# Substitutions in a minibinder against an archaeal transcription elongation factor

The target was a transcription elongation factor from Candidatus Bathyarchaeota archaeon.

Target sequence: MGRRKKQVTKYIRRALPELFLCPRCGKNTVKASINKAESKATVICSNCSLRTSFAATRNLMSVDAYCTFIDQYYTHGSQEEEEIA

Starting binder sequence: MKNIIEAFKREWEEDPRSAASIFVSTVIIELRPEDGKSVRRFARRAYELVSREAEMGGSADSVLEKLREEADAFGDEGDEEFADRLRKLMDS

Structure prediction before any mutation:
Amino acid sequence: MGRRKKQVTKYIRRALPELFLCPRCGKNTVKASINKAESKATVICSNCSLRTSFAATRNLMSVDAYCTFIDQYYTHGSQEEEEIA
Amino acid sequence: MKNIIEAFKREWEEDPRSAASIFVSTVIIELRPEDGKSVRRFARRAYELVSREAEMGGSADSVLEKLREEADAFGDEGDEEFADRLRKLMDS
Repeated sequence: MGRRKKQVTKYIRRALPELFLCPRCGKNTVKASINKAESKATVICSNCSLRTSFAATRNLMSVDAYCTFIDQYYTHGSQEEEEIA
Repeated sequence: MKNIIEAFKREWEEDPRSAASIFVSTVIIELRPEDGKSVRRFARRAYELVSREAEMGGSADSVLEKLREEADAFGDEGDEEFADRLRKLMDS
């Protein structure tokens, strides 16, 4: 069970998970997460398991990570297929 | 039937932050093939603008007007093809 860290800041509504559209399945289920302690961004579709991760700078925003995810998807359209196969 | 403006307005009433995410997702997906650097610049500015307006209690219509002004600014700066594609997407 993951740790519950919500409410550390005072603005709960601003801490809601940001969900983006998946380019493969079309559902609003892509979560872009930035781990500042590890300097790593992870972008995952919870519906179809399409994912990527990469090194993140300190000022990287979730929307930047999502842009990278989309760019990689259309550059490497078979990346998820290789992971499945 | 797939209209970015109608989707934005509908989502804005439920959750303005989700509206921001859906709007920029659509722009990124639809426009990235030919305008990658411009799309990234716009998506960042749009996401911050929409998030700020949500904090300030802005209306969906006023935010959309500001988003259209951002698209026009790209055209004024010489990125006319991107601005045109943005405007077409927002006018669909």

All structures and effects on binding were computed rather than measured.

1. Glu55→Asp, in helix 3 of the binder, left predicted binding essentially unchanged. Neither glutamate nor the shorter aspartate made a stable contact with the target, so the substitution appeared to have no interaction to alter. The starting sequence remained the working design.

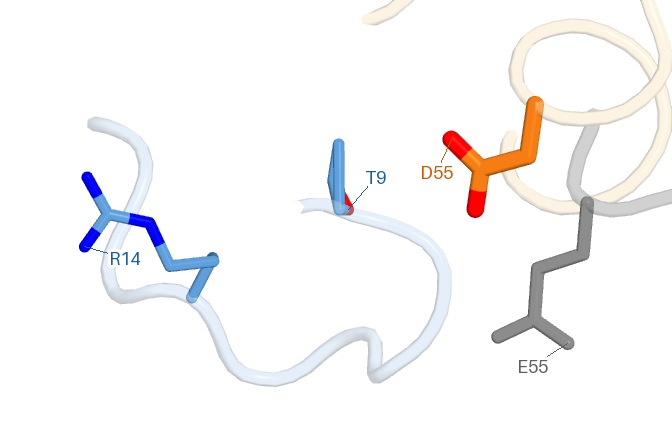
Glu55→Asp, with the old side chain in gray, the new one in orange and target residues Thr9 and Arg14 in blue. Here and below, any dashes link polar atoms that lie close in one sampled model; the description keeps to bonds found in a majority of the models.

2. With Ile5→Val in binder helix 1, computed binding stayed about level. The side chain lost a carbon but remained hydrophobic and branched, and it had no lasting target contact in either form. Ile5 was retained.

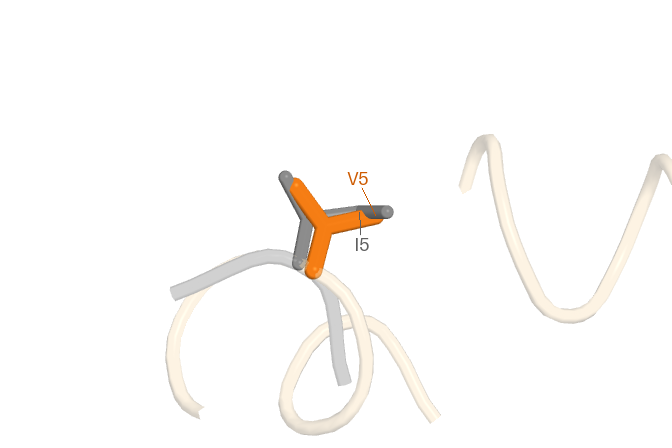
Ile5→Val, with no target residue near enough to be drawn.

3. The design carrying Ala20→Arg in helix 2 was predicted to bind better. Alanine had made no stable target contact, whereas the long, positively charged arginine reached target Glu18 and formed a salt bridge. Binder Ser21 also came to rest against Glu18, and binder Tyr47 against target Met61. The new charge pair was the likeliest source of the gain, possibly helped by this added packing. This became the working design.

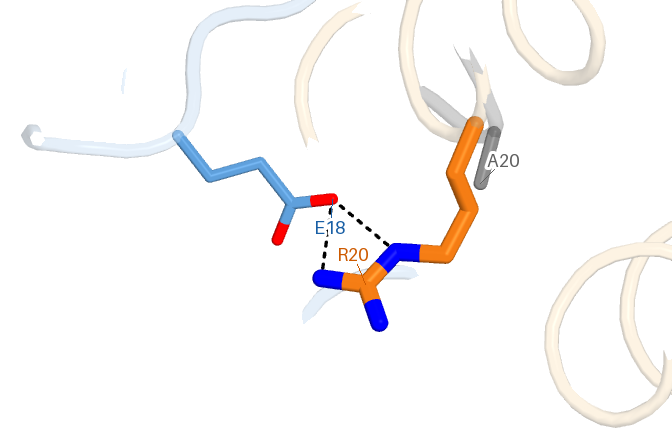
Ala20→Arg, shown with target Glu18.

4. Arg52→Glu in binder helix 3 was expected to have little effect on affinity. Although the charge was reversed, neither residue engaged the target consistently, which probably explained the tolerance. The working design kept Arg52.

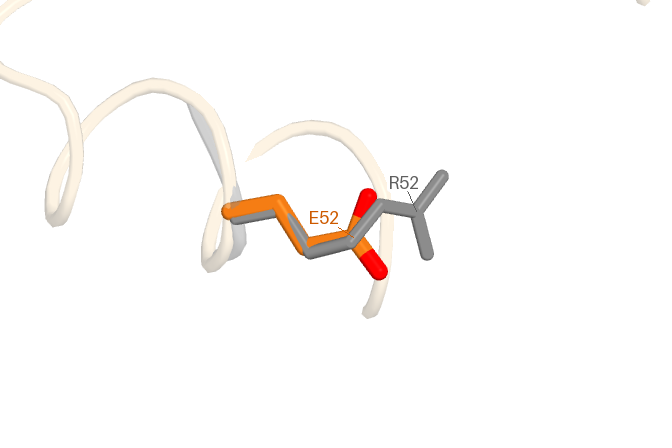
Arg52→Glu, with the old binder superposed on the new pose and no target residue close enough to show.

5. Computed binding went down sharply with Arg40→Tyr in binder helix 3. Arginine had lain against target Cys67 and formed a salt bridge with target Asp71. The tyrosine instead met target Phe20, Leu21 and Tyr66, and the binder adopted a different pose. A neutral ring could not replace the charge pair, whose loss may have released the binder from its earlier orientation. The substitution was discarded.

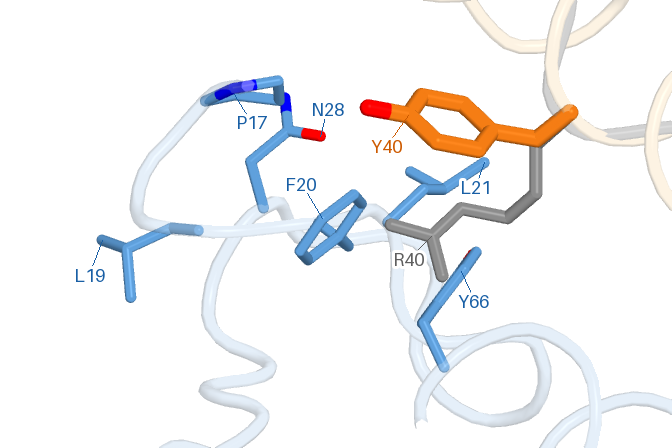
Arg40→Tyr, with the old binder superposed on the new pose, among target residues including Phe20, Leu21 and Tyr66.

6. Arg17→Met in binder helix 2 made no appreciable difference to predicted binding. Arginine had only grazed target Ala15, Leu16 and Glu18, and methionine merely brushed Leu16. The packing of binder Ser21 against Glu18 was also lost. Neither that contact nor the charge at position 17 seemed to contribute much, and Arg17 stayed.

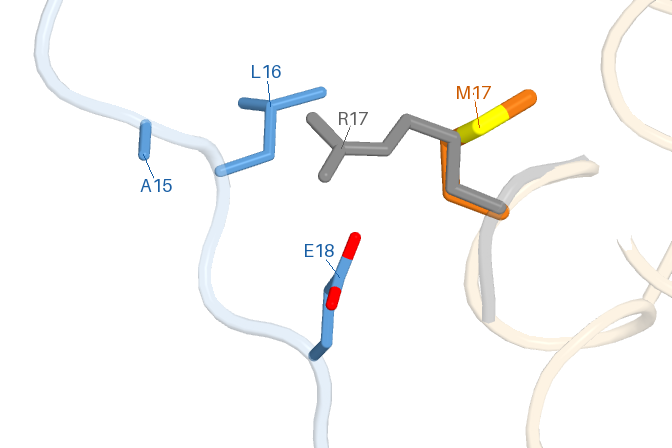
Arg17→Met beside target Ala15, Leu16 and Glu18.

7. A design with Arg17→Lys was predicted to bind about as well as the working design. Lysine preserved the positive charge but made only glancing contact with target Glu18. Together with the methionine result, this suggested a permissive position at the rim of the interface. Lysine was not carried forward.

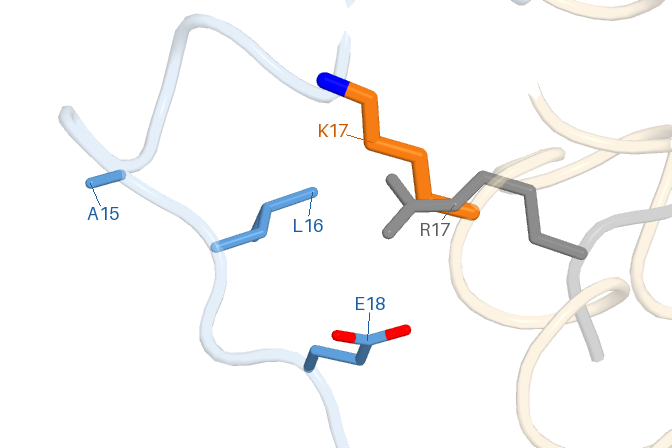
Arg17→Lys beside target Ala15, Leu16 and Glu18.

8. Ser25→Asn in binder helix 2 was expected to reduce affinity. Serine had nestled against target Phe20, Leu21 and Tyr66 and hydrogen-bonded to the Leu21 backbone. Asparagine still touched Leu21 and Tyr66 but lost the hydrogen bond and the Phe20 contact, while binder Ser21 no longer packed against target Glu18 or Phe20. The larger amide probably fitted poorly where a small hydroxyl could approach the target backbone. Ser25 was kept.

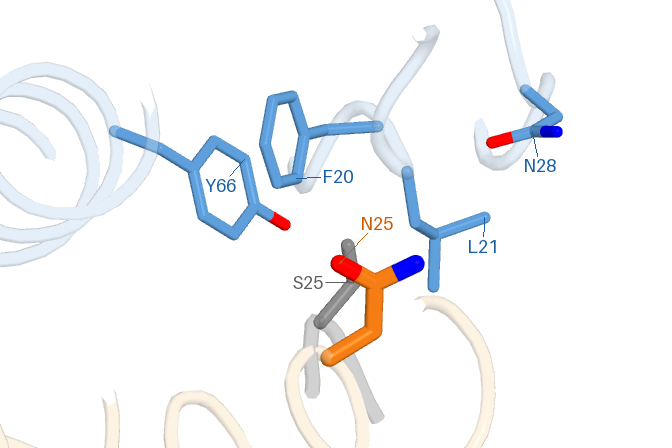
Ser25→Asn with target Phe20, Leu21, Asn28 and Tyr66.

9. With Tyr47→Arg in helix 3, the binder was predicted to bind far worse. Tyrosine had packed against target Glu18, Met61 and Val63 and hydrogen-bonded to Glu18 and Ser62. The arginine design could not be placed reliably on the target, so its contacts were unknown. This partly nonpolar patch may have needed a ring more than another positive charge near Glu18. The working design retained Tyr47.

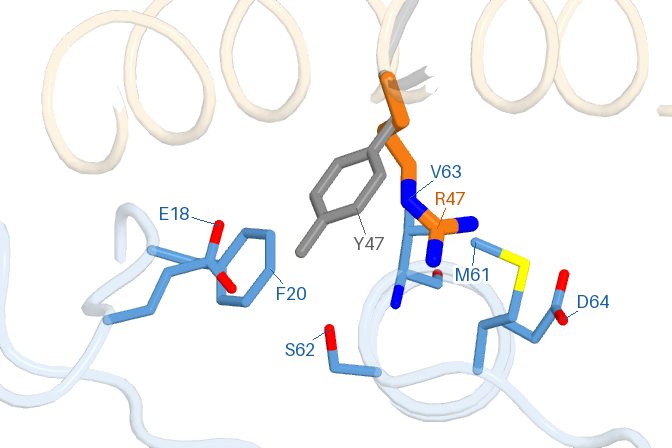
Tyr47→Arg, with the variant overlaid on the earlier design's pose, near target Glu18, Phe20 and Met61 through Asp64.

10. Computed binding went up with Ile28→Tyr in binder helix 2. Isoleucine had rested on Tyr66, Cys67 and Ile70 of the target helix. Tyrosine kept the Cys67 and Ile70 contacts, gave up Tyr66, and both packed against and hydrogen-bonded to target Asp71. Binder Tyr47 also gained contact with target Phe20. A ring with a polar tip plausibly suited this boundary between nonpolar and acidic surface. Tyr28 joined Arg20 in the working design.

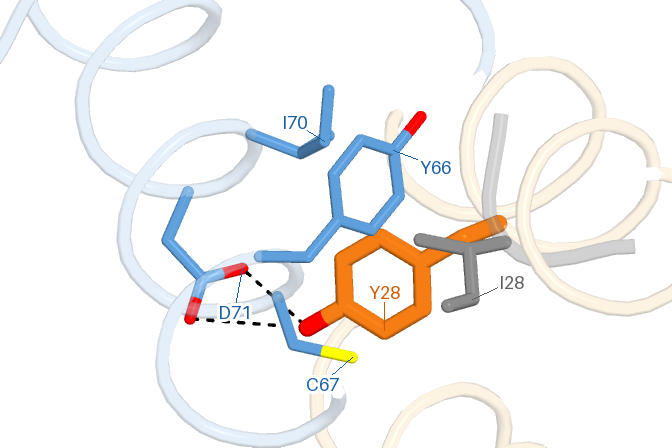
Ile28→Tyr with target Tyr66, Cys67, Ile70 and Asp71.

11. Tyr28→Ala left expected affinity about the same. Alanine touched only target Ile70, losing the Cys67 contact and the interactions with Asp71. Elsewhere, binder Val24 gained packing against target Phe20, and binder Arg44 against target Met61, which may have compensated. The ring and its hydrogen bond thus appeared dispensable when removed together. Tyr28 remained in place.

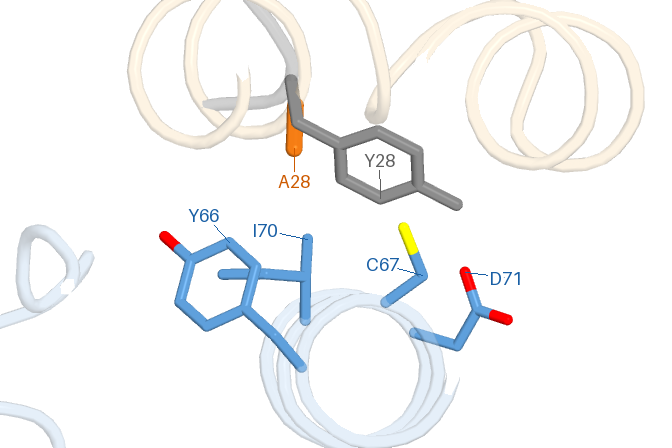
Tyr28→Ala with target Tyr66, Cys67, Ile70 and Asp71.

12. Tyr28→Phe was expected to reduce affinity greatly. Phenylalanine, lacking only the hydroxyl, still lay against target Cys67 and Ile70 but no longer engaged Asp71. Because alanine had been tolerated, the missing hydrogen bond alone could not account for the drop. A bulky ring near the Asp71 carboxylate may have been acceptable only when it offered a polar partner, although the contacts did not explain the size of the effect. Tyr28 was again kept.

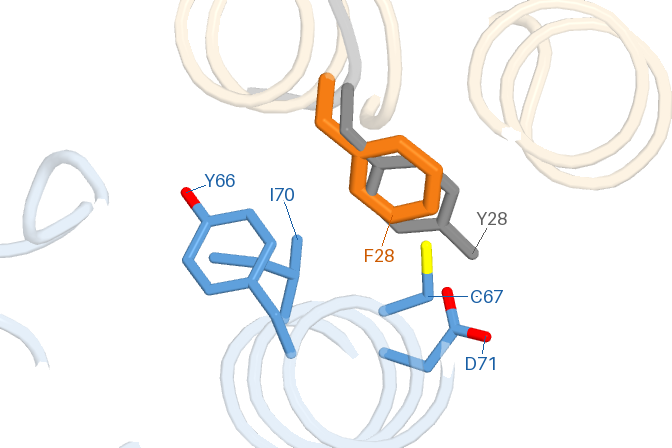
Tyr28→Phe with target Tyr66, Cys67, Ile70 and Asp71.

13. Predicted binding held steady with Tyr47→Trp in binder helix 3. Tryptophan preserved the packing against target Glu18, Phe20 and Val63, but not the Met61 contact or the hydrogen bonds to Glu18 and Ser62. Binder Ser21 also lost its contact with Glu18. Set beside the arginine result, this suggested that aromatic packing mattered more here than hydrogen bonding. Tryptophan was not adopted.

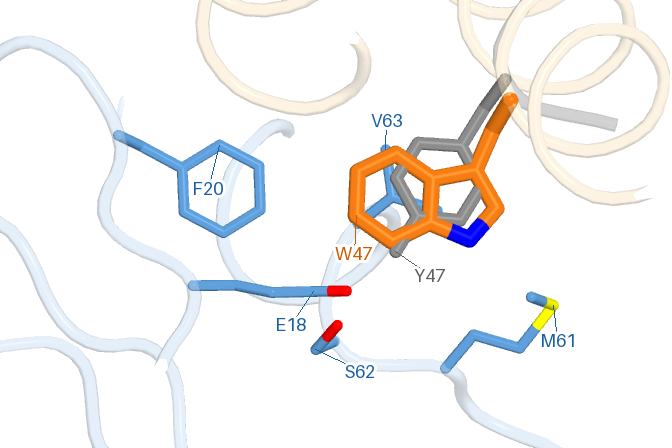
Tyr47→Trp with target Glu18, Phe20, Met61, Ser62 and Val63.

14. Met1→Gly, in the loop at the binder's amino terminus, was expected to enhance affinity. Neither residue made a persistent contact with the target, so the contacts offered no explanation. Gly1 entered the working design alongside Arg20 and Tyr28.

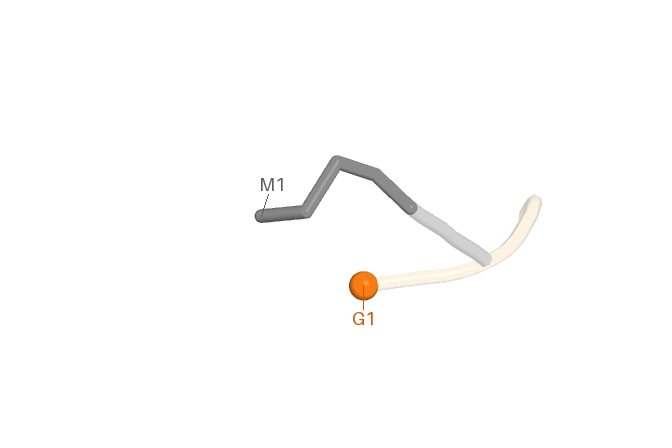
Met1→Gly, with no target residue near enough to be drawn.

15. After Ile29→Val in binder helix 2, computed binding was little changed. The smaller valine kept contact with target Leu21 and Pro23, lost Ile70 and gained a backbone hydrogen bond to target Tyr74. Binder Arg32 added packing against target Ile70 and Asp71, while binder Arg17 came close to the like-charged target Arg14. These gains and losses may have cancelled out, and Ile29 was retained.

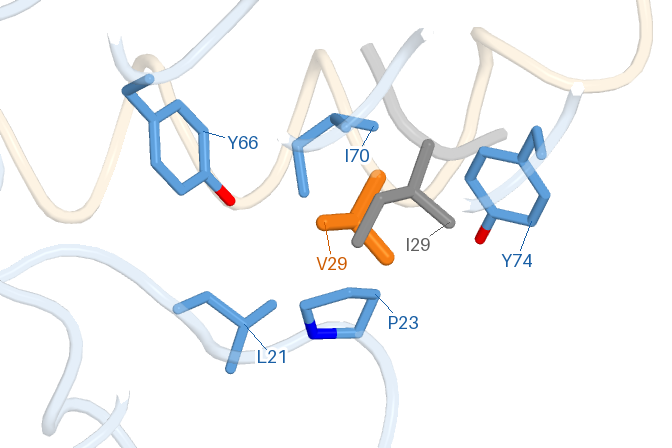
Ile29→Val with target Leu21, Pro23, Tyr66, Ile70 and Tyr74.

16. The design with Asp15→Thr, in the loop before binder helix 2, was predicted to bind worse. Neither side chain contacted the target consistently, leaving the cause unclear. Aspartate often stabilizes the start of a helix, so an effect within the binder was possible but not established. Asp15 stayed.

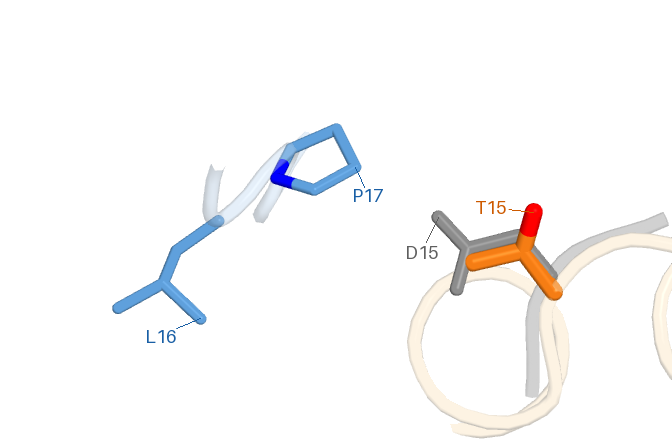
Asp15→Thr, shown with target Leu16 and Pro17.

17. Arg32→Met in binder helix 2 had no clear effect on expected affinity. Methionine maintained contact with target Tyr74 and replaced the salt bridge to target Asp71 with packing. Binder Ile29 gained a backbone hydrogen bond to Tyr74, binder Pro33 settled against the same residue, and binder Arg40 hydrogen-bonded to the backbone of target Asp64. Meanwhile, Ile29 lost contact with target Ile70, and binder Tyr47 lost its hydrogen bond to target Ser62. The new contacts may have offset these losses and that of the charge. Arg32 was kept.

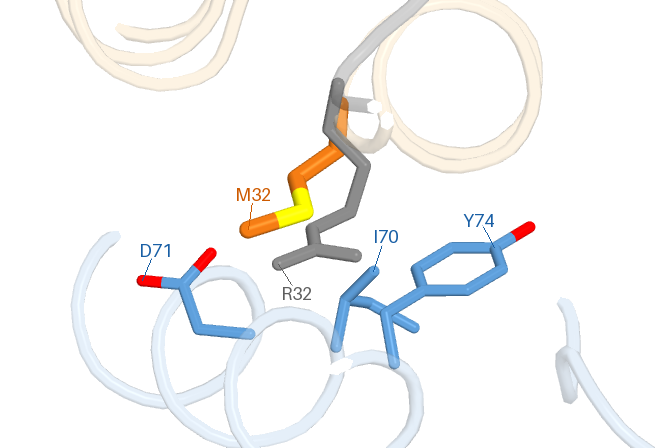
Arg32→Met with target Ile70, Asp71 and Tyr74.

The best design overall combined Met1→Gly, Ala20→Arg and Ile28→Tyr. It was predicted to bind far better than the starting binder, and its interface was modelled with confidence.

Final binder sequence: GKNIIEAFKREWEEDPRSARSIFVSTVYIELRPEDGKSVRRFARRAYELVSREAEMGGSADSVLEKLREEADAFGDEGDEEFADRLRKLMDS

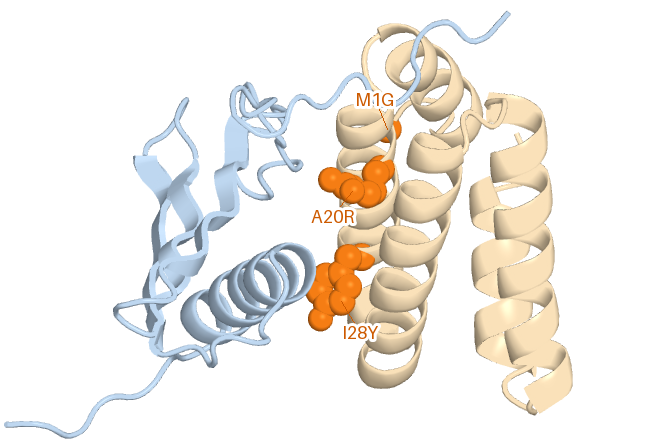
The whole final complex, with the target in pale blue, the binder in pale orange and the side chains that differ from the start as orange spheres.

Overall, the predictions favored a binder whose helices 2 and 3 covered the target's nonpolar surface around Phe20, Leu21, Val63, Tyr66, Cys67 and Ile70 while pairing positive charges with the acids nearby. Binder Arg20 paired with target Glu18, Arg44 with target Asp64, and Arg32 and Arg40 with target Asp71. The evidence for arginine was clearest at positions 20 and 40, since position 32 accepted methionine and position 44 was not varied.

The predictions also favored a small hydrogen-bonding serine at binder position 25, an aromatic ring at 47, isoleucine or valine at 29, and tyrosine at 28, where alanine did about as well. Binder Ser21 and Ile22 added contacts but went untested, and position 17 was tolerant. Away from the contacts, Gly1 and Asp15 were preferred for reasons that remained unclear. The choices to avoid, on predicted binding, were tyrosine at 40, arginine at 47 and phenylalanine at 28, and, less severely, asparagine at 25 and threonine at 15.